# Minibinder edits against an anti-sigma factor antagonist

The target is an anti-sigma factor antagonist from Acaryochloris.

Target sequence: MSYVVFQPADLIDGISTSELRTEVNDALADGVKTILIDLKDVTFMNSSAIGALVATLKSVRGEGGTLSLCSLSDQVRLIFELTKMDRIFDIYGDCREFMQKNSISAS

Starting binder: SEAERAYAKLFDQLFVYGYRGDVRGFARAYIRWLKLLAAFFGTEEDYDFDLENEEAMRIYAEDAKKFKDPAIKNISEREMERMAERLGL

Every structure and effect described here comes from computer prediction, not measurement.

## Candidate 1

Binder Phe26 grazes target Leu82, Lys66 touches Leu78 and Leu82 and pairs with Glu81, and Ile75 meets Phe44 and Ile79. Is affinity likely to rise or fall with Phe26→Tyr, Lys66→Val and Ile75→Leu?

It likely falls, so the start remains the parent sequence, the best design so far. No reliable pose emerges, though losing the salt bridge may contribute.

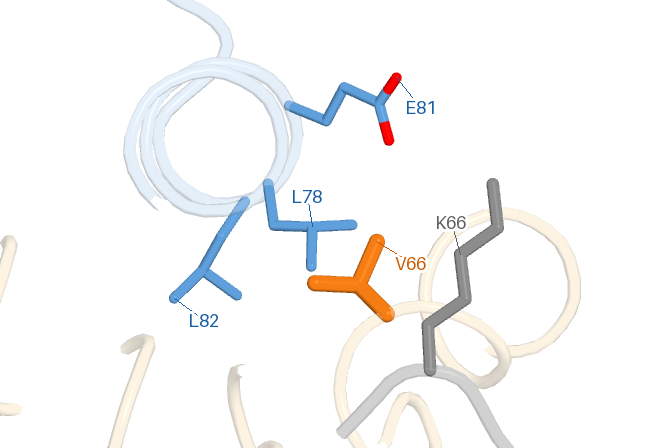
Lys66→Val near target Leu78, Glu81 and Leu82, with the old side chain gray, the new orange and target residues blue. In every panel, a dashed line is a polar contact in that particular model; the text counts only contacts that most of the models share.

## Candidate 2

Binder Tyr30 touches target Lys84 and hydrogen-bonds to Arg87, Trp33 meets Met85, and Ile72 meets Leu78. Are Tyr30→His, Trp33→Phe and Ile72→Ser worth pursuing?

No, predicted binding is worse. The binder's placement is uncertain, but three smaller side chains plausibly bury less nonpolar surface.

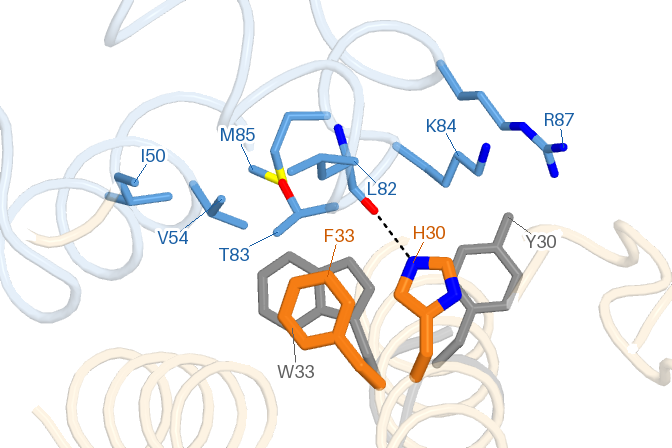
Trp33→Phe and Tyr30→His near target Ile50, Lys84, Met85 and Arg87.

## Candidate 3

Binder Glu4 pairs with target Arg21, Phe11 covers Ser47, Ile50, Ile79 and Thr83, and Asp63 grazes Leu82. Should Glu4→Lys, Phe11→Glu and Asp63→Glu weaken binding?

Yes, it is predicted to weaken. Without a trustworthy pose, repulsion from target Arg21 and a buried charge at binder position 11 are only suspects.

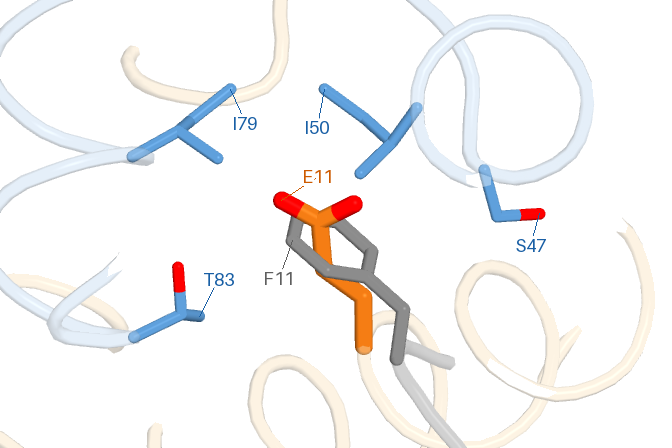
Phe11→Glu, overlaid on the parent's pose, near target Ser47, Ile50, Ile79 and Thr83.

## Candidate 4

Target Arg87 has a hydrogen bond with binder Tyr30, faint contact with Tyr47 and a salt bridge with Glu52. Does the binder hold on as well with Tyr30→Glu, Tyr47→Ile and Glu52→Asp?

No, its predicted hold is weaker. No dependable pose shows why, though all three edits alter that arginine's partners.

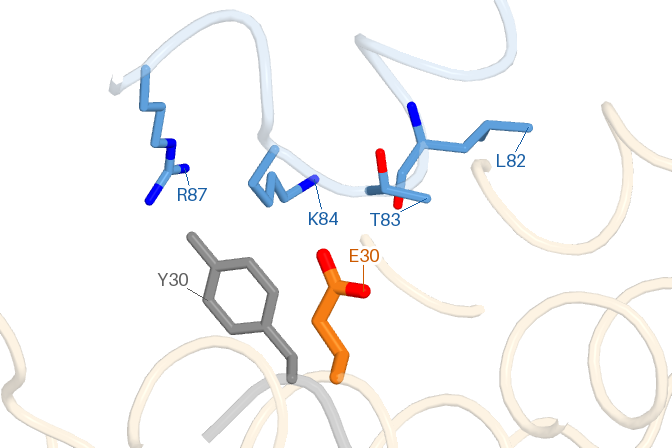
Tyr30→Glu near target Leu82, Thr83, Lys84 and Arg87.

## Candidate 5

Binder Phe11 covers the patch around target Ile50, Asp69 touches Leu78, and Asn74 has no steady partner. Do Phe11→Val, Asp69→Leu and Asn74→Ala gain or lose affinity?

Likely neither: predicted affinity holds, and the parent sequence stays. Val11 keeps target Ser47 and Ile50 but loses Ile79 and Thr83, Leu69 keeps Leu78, and Ala74 brushes Gln75. A better nonpolar match at binder position 69 may offset the lost ring.

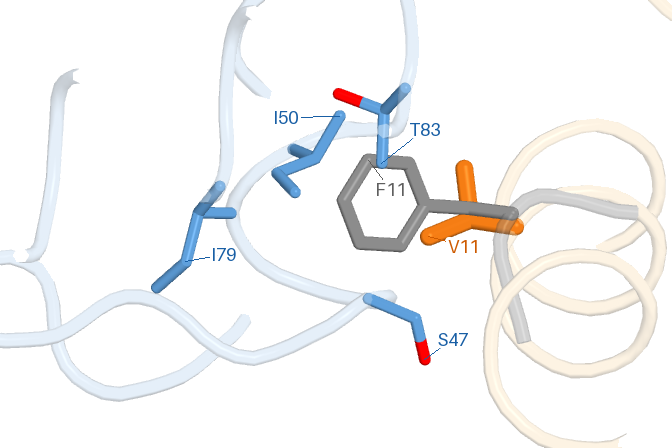
Phe11→Val near target Ser47, Ile50, Ile79 and Thr83.

## Candidate 6

Binder Leu37 rests on target Ile88, and Asp69 on Leu78. Are Leu37→Phe and Asp69→Tyr worth keeping?

No, binding is expected to suffer. The bulkier rings might crowd the interface, but the pose is too uncertain to tell.

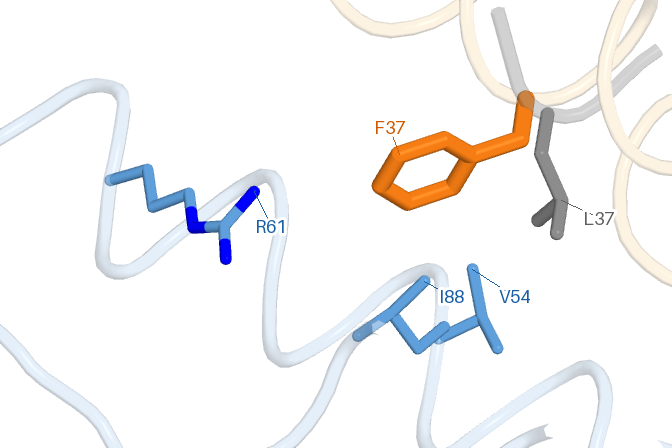
Leu37→Phe near target Val54, Arg61 and Ile88.

## Candidate 7

Binder Tyr7 lies against target Val54, and Asp63 skims Leu82. Should Tyr7→Phe with Asp63→Ile bind worse than the parent sequence?

No, it is predicted to bind far better and becomes the parent sequence. Both positions keep the same contacts. Binder Tyr30 leaves target Lys84 and Arg87 to hydrogen-bond with the Leu82 backbone, and binder Trp33 bonds to the Thr83 backbone. Removing a hydroxyl and a charge beside nonpolar residues probably makes burial easier, though neither edit is tested alone.

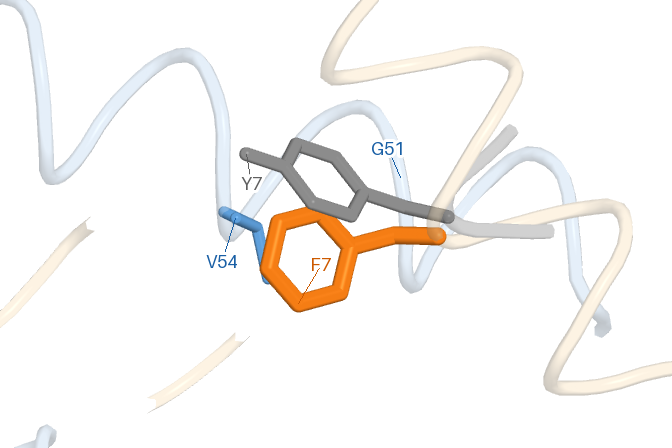
Tyr7→Phe near target Gly51 and Val54.

## Candidate 8

Binder Lys66 now touches target Leu82, Lys73 grazes Met45, Asn46 and Gln75, and Asn74 brushes Phe44 and Gln75. Does the hold survive Lys66→Tyr, Lys73→Asn and Asn74→Ser?

Yes, the modelled hold improves, and all three carry forward. Tyr66 keeps target Leu82, Asn73 skims Gln75, and Ser74 hydrogen-bonds to Gln75. That bond and a ring against leucine may both help.

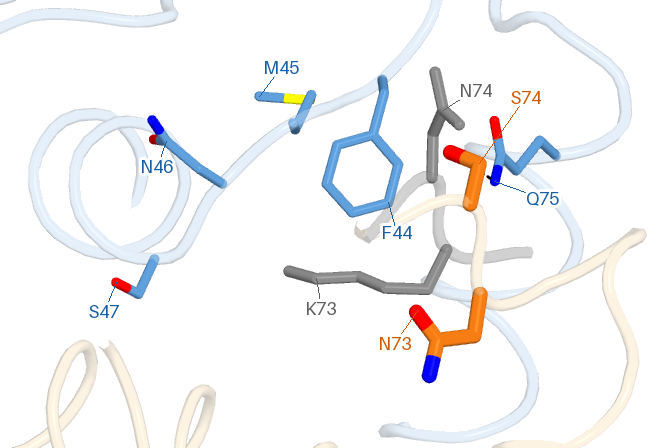
Asn74→Ser and Lys73→Asn near target Phe44, Met45, Asn46 and Gln75.

## Candidate 9

Binder Tyr30 and Trp33 bond to the target backbone, Trp33 also covers Ile50, Thr83 and Met85, and Thr43 grazes Arg87 and Ile88. Which way does affinity move with Tyr30→Phe, Trp33→Leu and Thr43→Gly?

Predicted affinity drops sharply. Phe30 touches target Leu82 and Thr83, Leu33 keeps only Thr83, and Gly43 has no steady contact. Losing both hydrogen bonds and the indole's broad packing is a likely cause.

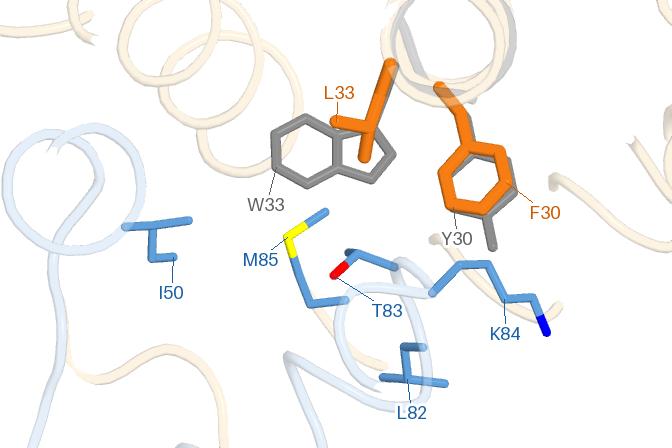
Trp33→Leu and Tyr30→Phe near target Ile50, Leu82, Thr83 and Met85.

## Candidate 10

Binder Tyr30 bonds to target Leu82, Phe41 sits among Val54, Leu57, Lys58 and Ile88, and Asn73 skims Gln75. Do Tyr30→Ile, Phe41→Met and Asn73→Thr merit pursuing?

No, computed binding is far worse. Ile30 only grazes target Leu82, Met41 trades Val54 and Lys58 for Arg61, and Thr73 brushes Phe44. The missing hydrogen bond and aromatic packing may both matter.

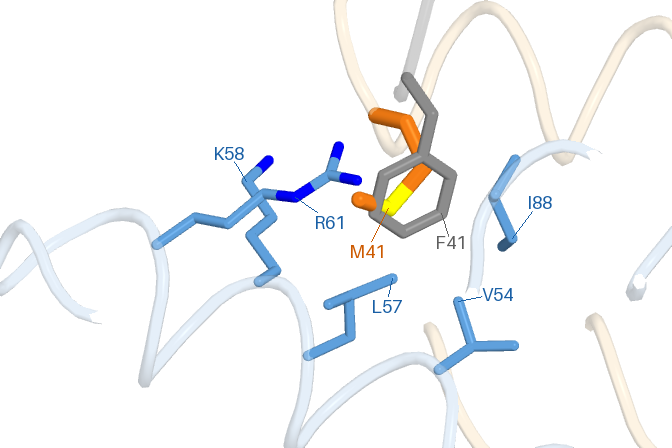
Phe41→Met near target Val54, Leu57, Lys58, Arg61 and Ile88.

## Candidate 11

Binder Ala8 meets target Ser47, Leu37 touches Lys84 and Ile88, and Phe41 lies among Val54, Leu57, Lys58 and Ile88. Should Ala8→Leu, Leu37→Asp and Phe41→Trp weaken binding?

Yes, the predicted loss is large. No credible pose results; crowding and a charge beside target Ile88 are possible reasons.

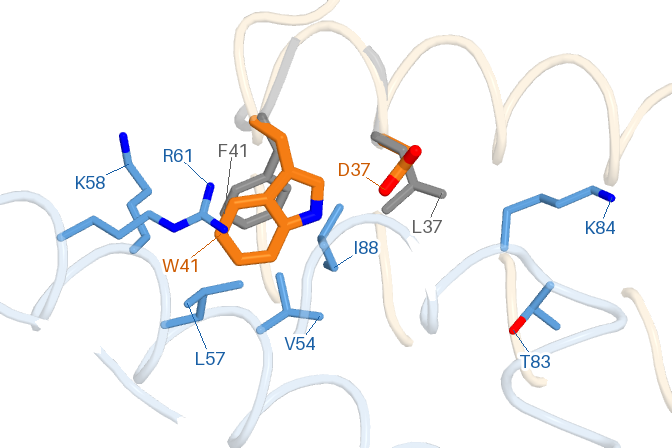
Phe41→Trp and Leu37→Asp, overlaid on the parent's pose, near target Val54, Leu57, Lys84 and Ile88.

## Candidate 12

Binder Phe11 covers target Asn46, Ser47, Ile50 and Ile79, Tyr30 bonds to Leu82, and Ile72 touches Leu78 and Leu82. Is the grip as good with Phe11→Met, Tyr30→Phe and Ile72→Ser?

No, it is predicted to be much weaker. Met11 keeps only target Ser47 and Ile50, Phe30 packs without the hydrogen bond, and Ser72 loses both leucines while keeping a backbone bond to Gln75. These losses probably add up.

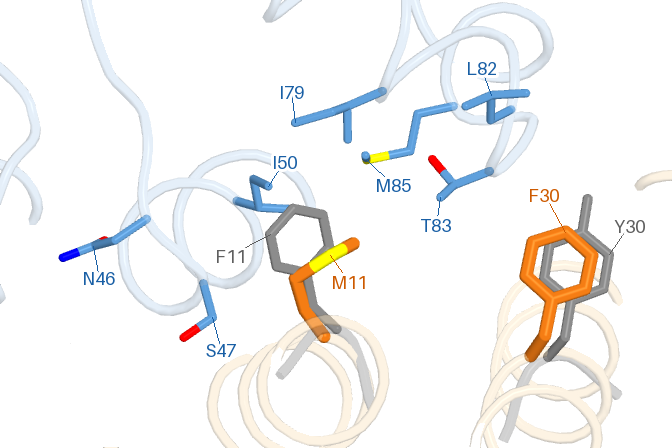
Phe11→Met and Tyr30→Phe near target Ser47, Ile50, Ile79 and Leu82.

## Candidate 13

Binder Phe40 leans on target Lys58, and Glu44 has a backbone hydrogen bond with Arg87. Will Phe40→Asp and Glu44→Asp raise or lower affinity?

Neither is expected, and the parent sequence stays. Asp40 adds a salt bridge to target Lys58, perhaps offsetting losses at Arg87, which binder Asp44 only grazes and Asp46 no longer pairs with.

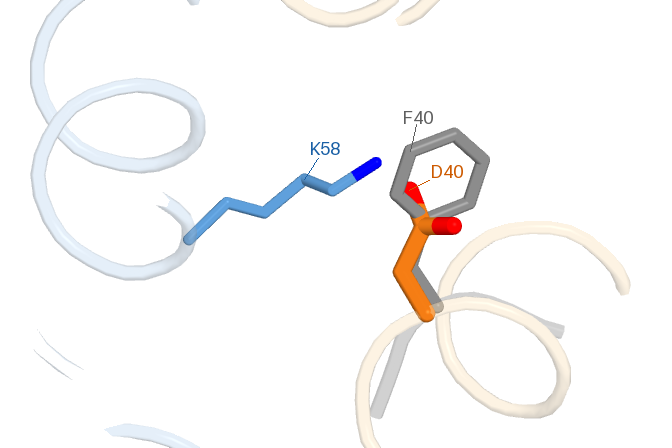
Phe40→Asp near target Lys58.

## Candidate 14

Binder Tyr30 bonds to target Leu82, Asp46 pairs with Arg87, and Ile72 contacts Gln75, Leu78 and Leu82. Are Tyr30→Glu, Asp46→Trp and Ile72→Val worth pursuing?

No, modelled binding is far worse. Val72 preserves its contacts, but Glu30 merely skims target Leu82 and Thr83, and Trp46 rests on Lys84 and Arg87. The lost hydrogen bond and salt bridge are the likelier causes.

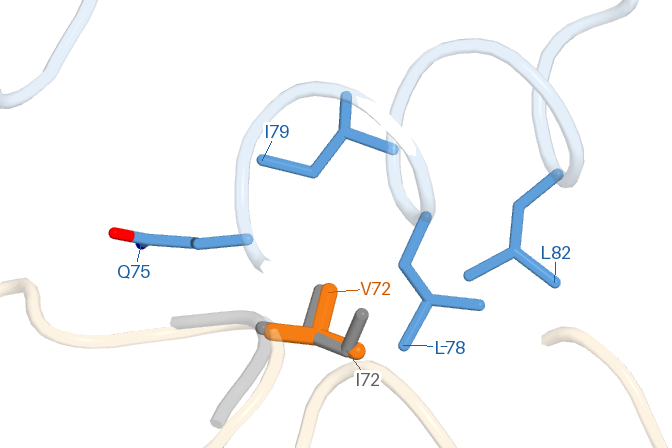
Ile72→Val near target Gln75, Leu78, Ile79 and Leu82.

## Candidate 15

Binder Phe11 covers target Asn46, Ser47, Ile50 and Ile79, Leu37 meets Lys84 and Ile88, and Tyr66 touches Leu82. Should Phe11→Ile, Leu37→Lys and Tyr66→Lys bind worse than the parent sequence?

Yes, far worse by prediction. Ile11 loses target Asn46 and Ile79, while both lysines keep their positions' partners. Placing positive charges against nonpolar residues and target Lys84 may be costly.

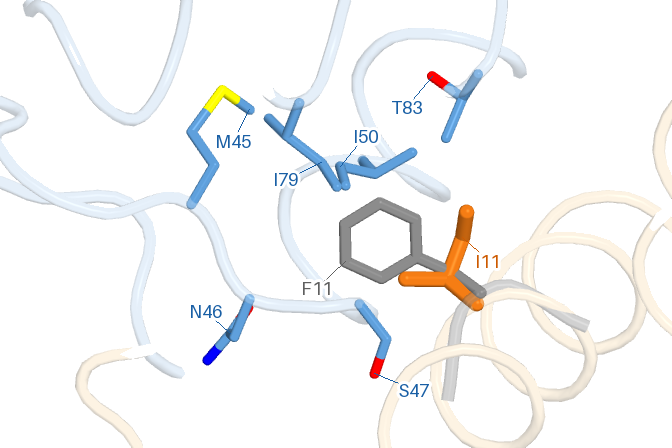
Phe11→Ile near target Asn46, Ser47, Ile50 and Ile79.

## Candidate 16

Binder Glu4 pairs with target Arg21, Phe11 covers the Ile50 patch, and Glu44 has a backbone bond with Arg87. Does the binder still hold on with Glu4→Asp, Phe11→Trp and Glu44→Asp?

Yes, its predicted hold is about the same, and the parent sequence stays. Asp4 keeps the salt bridge, Trp11 covers target Ser47, Ile50, Ile79 and Thr83, and Asp44 brushes Arg87. Conserving charge and aromatic character probably suffices.

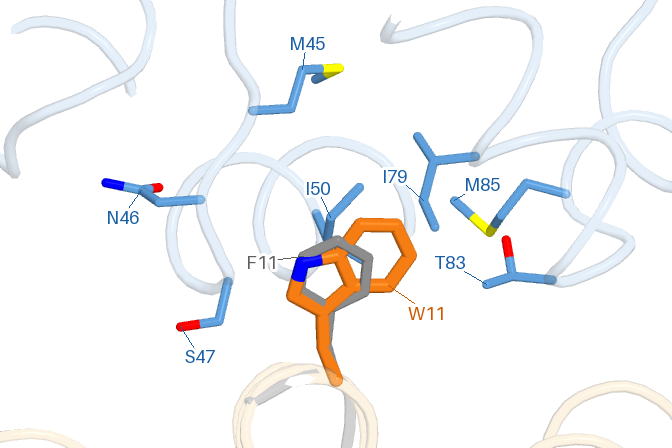
Phe11→Trp near target Ser47, Ile50, Ile79 and Thr83.

## Candidate 17

Binder Pro70 grazes target Gln75, Ser74 hydrogen-bonds to it, and Ile75 touches Phe44. Is affinity likely to rise or fall with Pro70→Leu, Ser74→Asn and Ile75→Tyr?

It is predicted to rise, and all three are kept. Leu70 reaches target Gln75, Leu78 and Ile79, Asn74 retains the hydrogen bond, and both Asn74 and Tyr75 meet target Phe44. Wider nonpolar coverage plausibly helps, although binder Ile72 loses target Gln75 and Leu78.

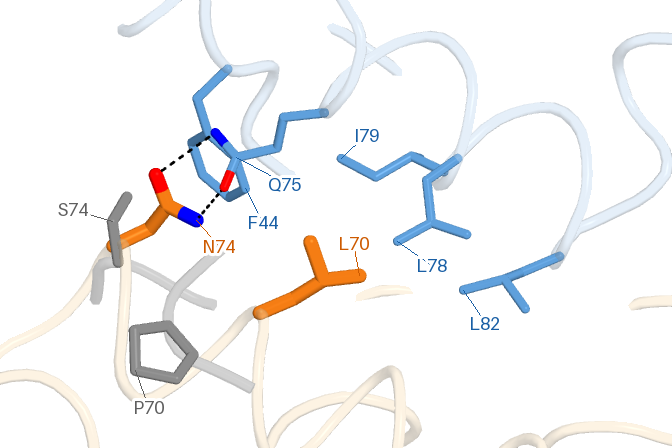
Pro70→Leu and Ser74→Asn, with the old binder overlaid on the new pose, near target Phe44, Gln75, Leu78 and Ile79.

## What does this target want from a binder?

Candidate 17 is the best overall, predicted to bind far better than the start. It carries Tyr7→Phe, Asp63→Ile, Lys66→Tyr, Pro70→Leu, Lys73→Asn and Ile75→Tyr.

Final binder: SEAERAFAKLFDQLFVYGYRGDVRGFARAYIRWLKLLAAFFGTEEDYDFDLENEEAMRIYAEIAKYFKDLAINNYSEREMERMAERLGL

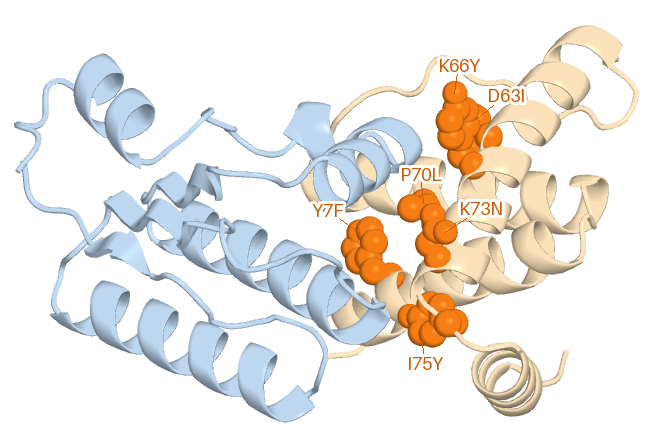
The final complex, with the target pale blue, the binder pale orange and side chains that differ from the start as orange spheres.

The predictions favor a largely nonpolar binding face, though grouped edits leave each position's share uncertain. On the binder's first helix, that means Phe7 against target Val54, an acid at position 4 for Arg21, and phenylalanine or tryptophan at 11 over Ile50 and Ile79, with valine tolerated in one combination.

On the second helix, they favor Tyr30 and Trp33, which hydrogen-bond to the target backbone at Leu82 and Thr83, plus Leu37 and Phe41 around target Ile88. Binder position 40 accepts a ring or an acid beside target Lys58. On the third helix and the following loop, they favor hydrophobic or aromatic side chains at 63, 66, 70 and 75 over target Leu78, Ile79, Leu82 and Phe44, with a polar residue at 74 for target Gln75.

The predictions argue against replacing binder Tyr30, Trp33 or Leu37, since every candidate that does so fares worse, and against putting charges at binder positions 11 and 37, which face nonpolar patches.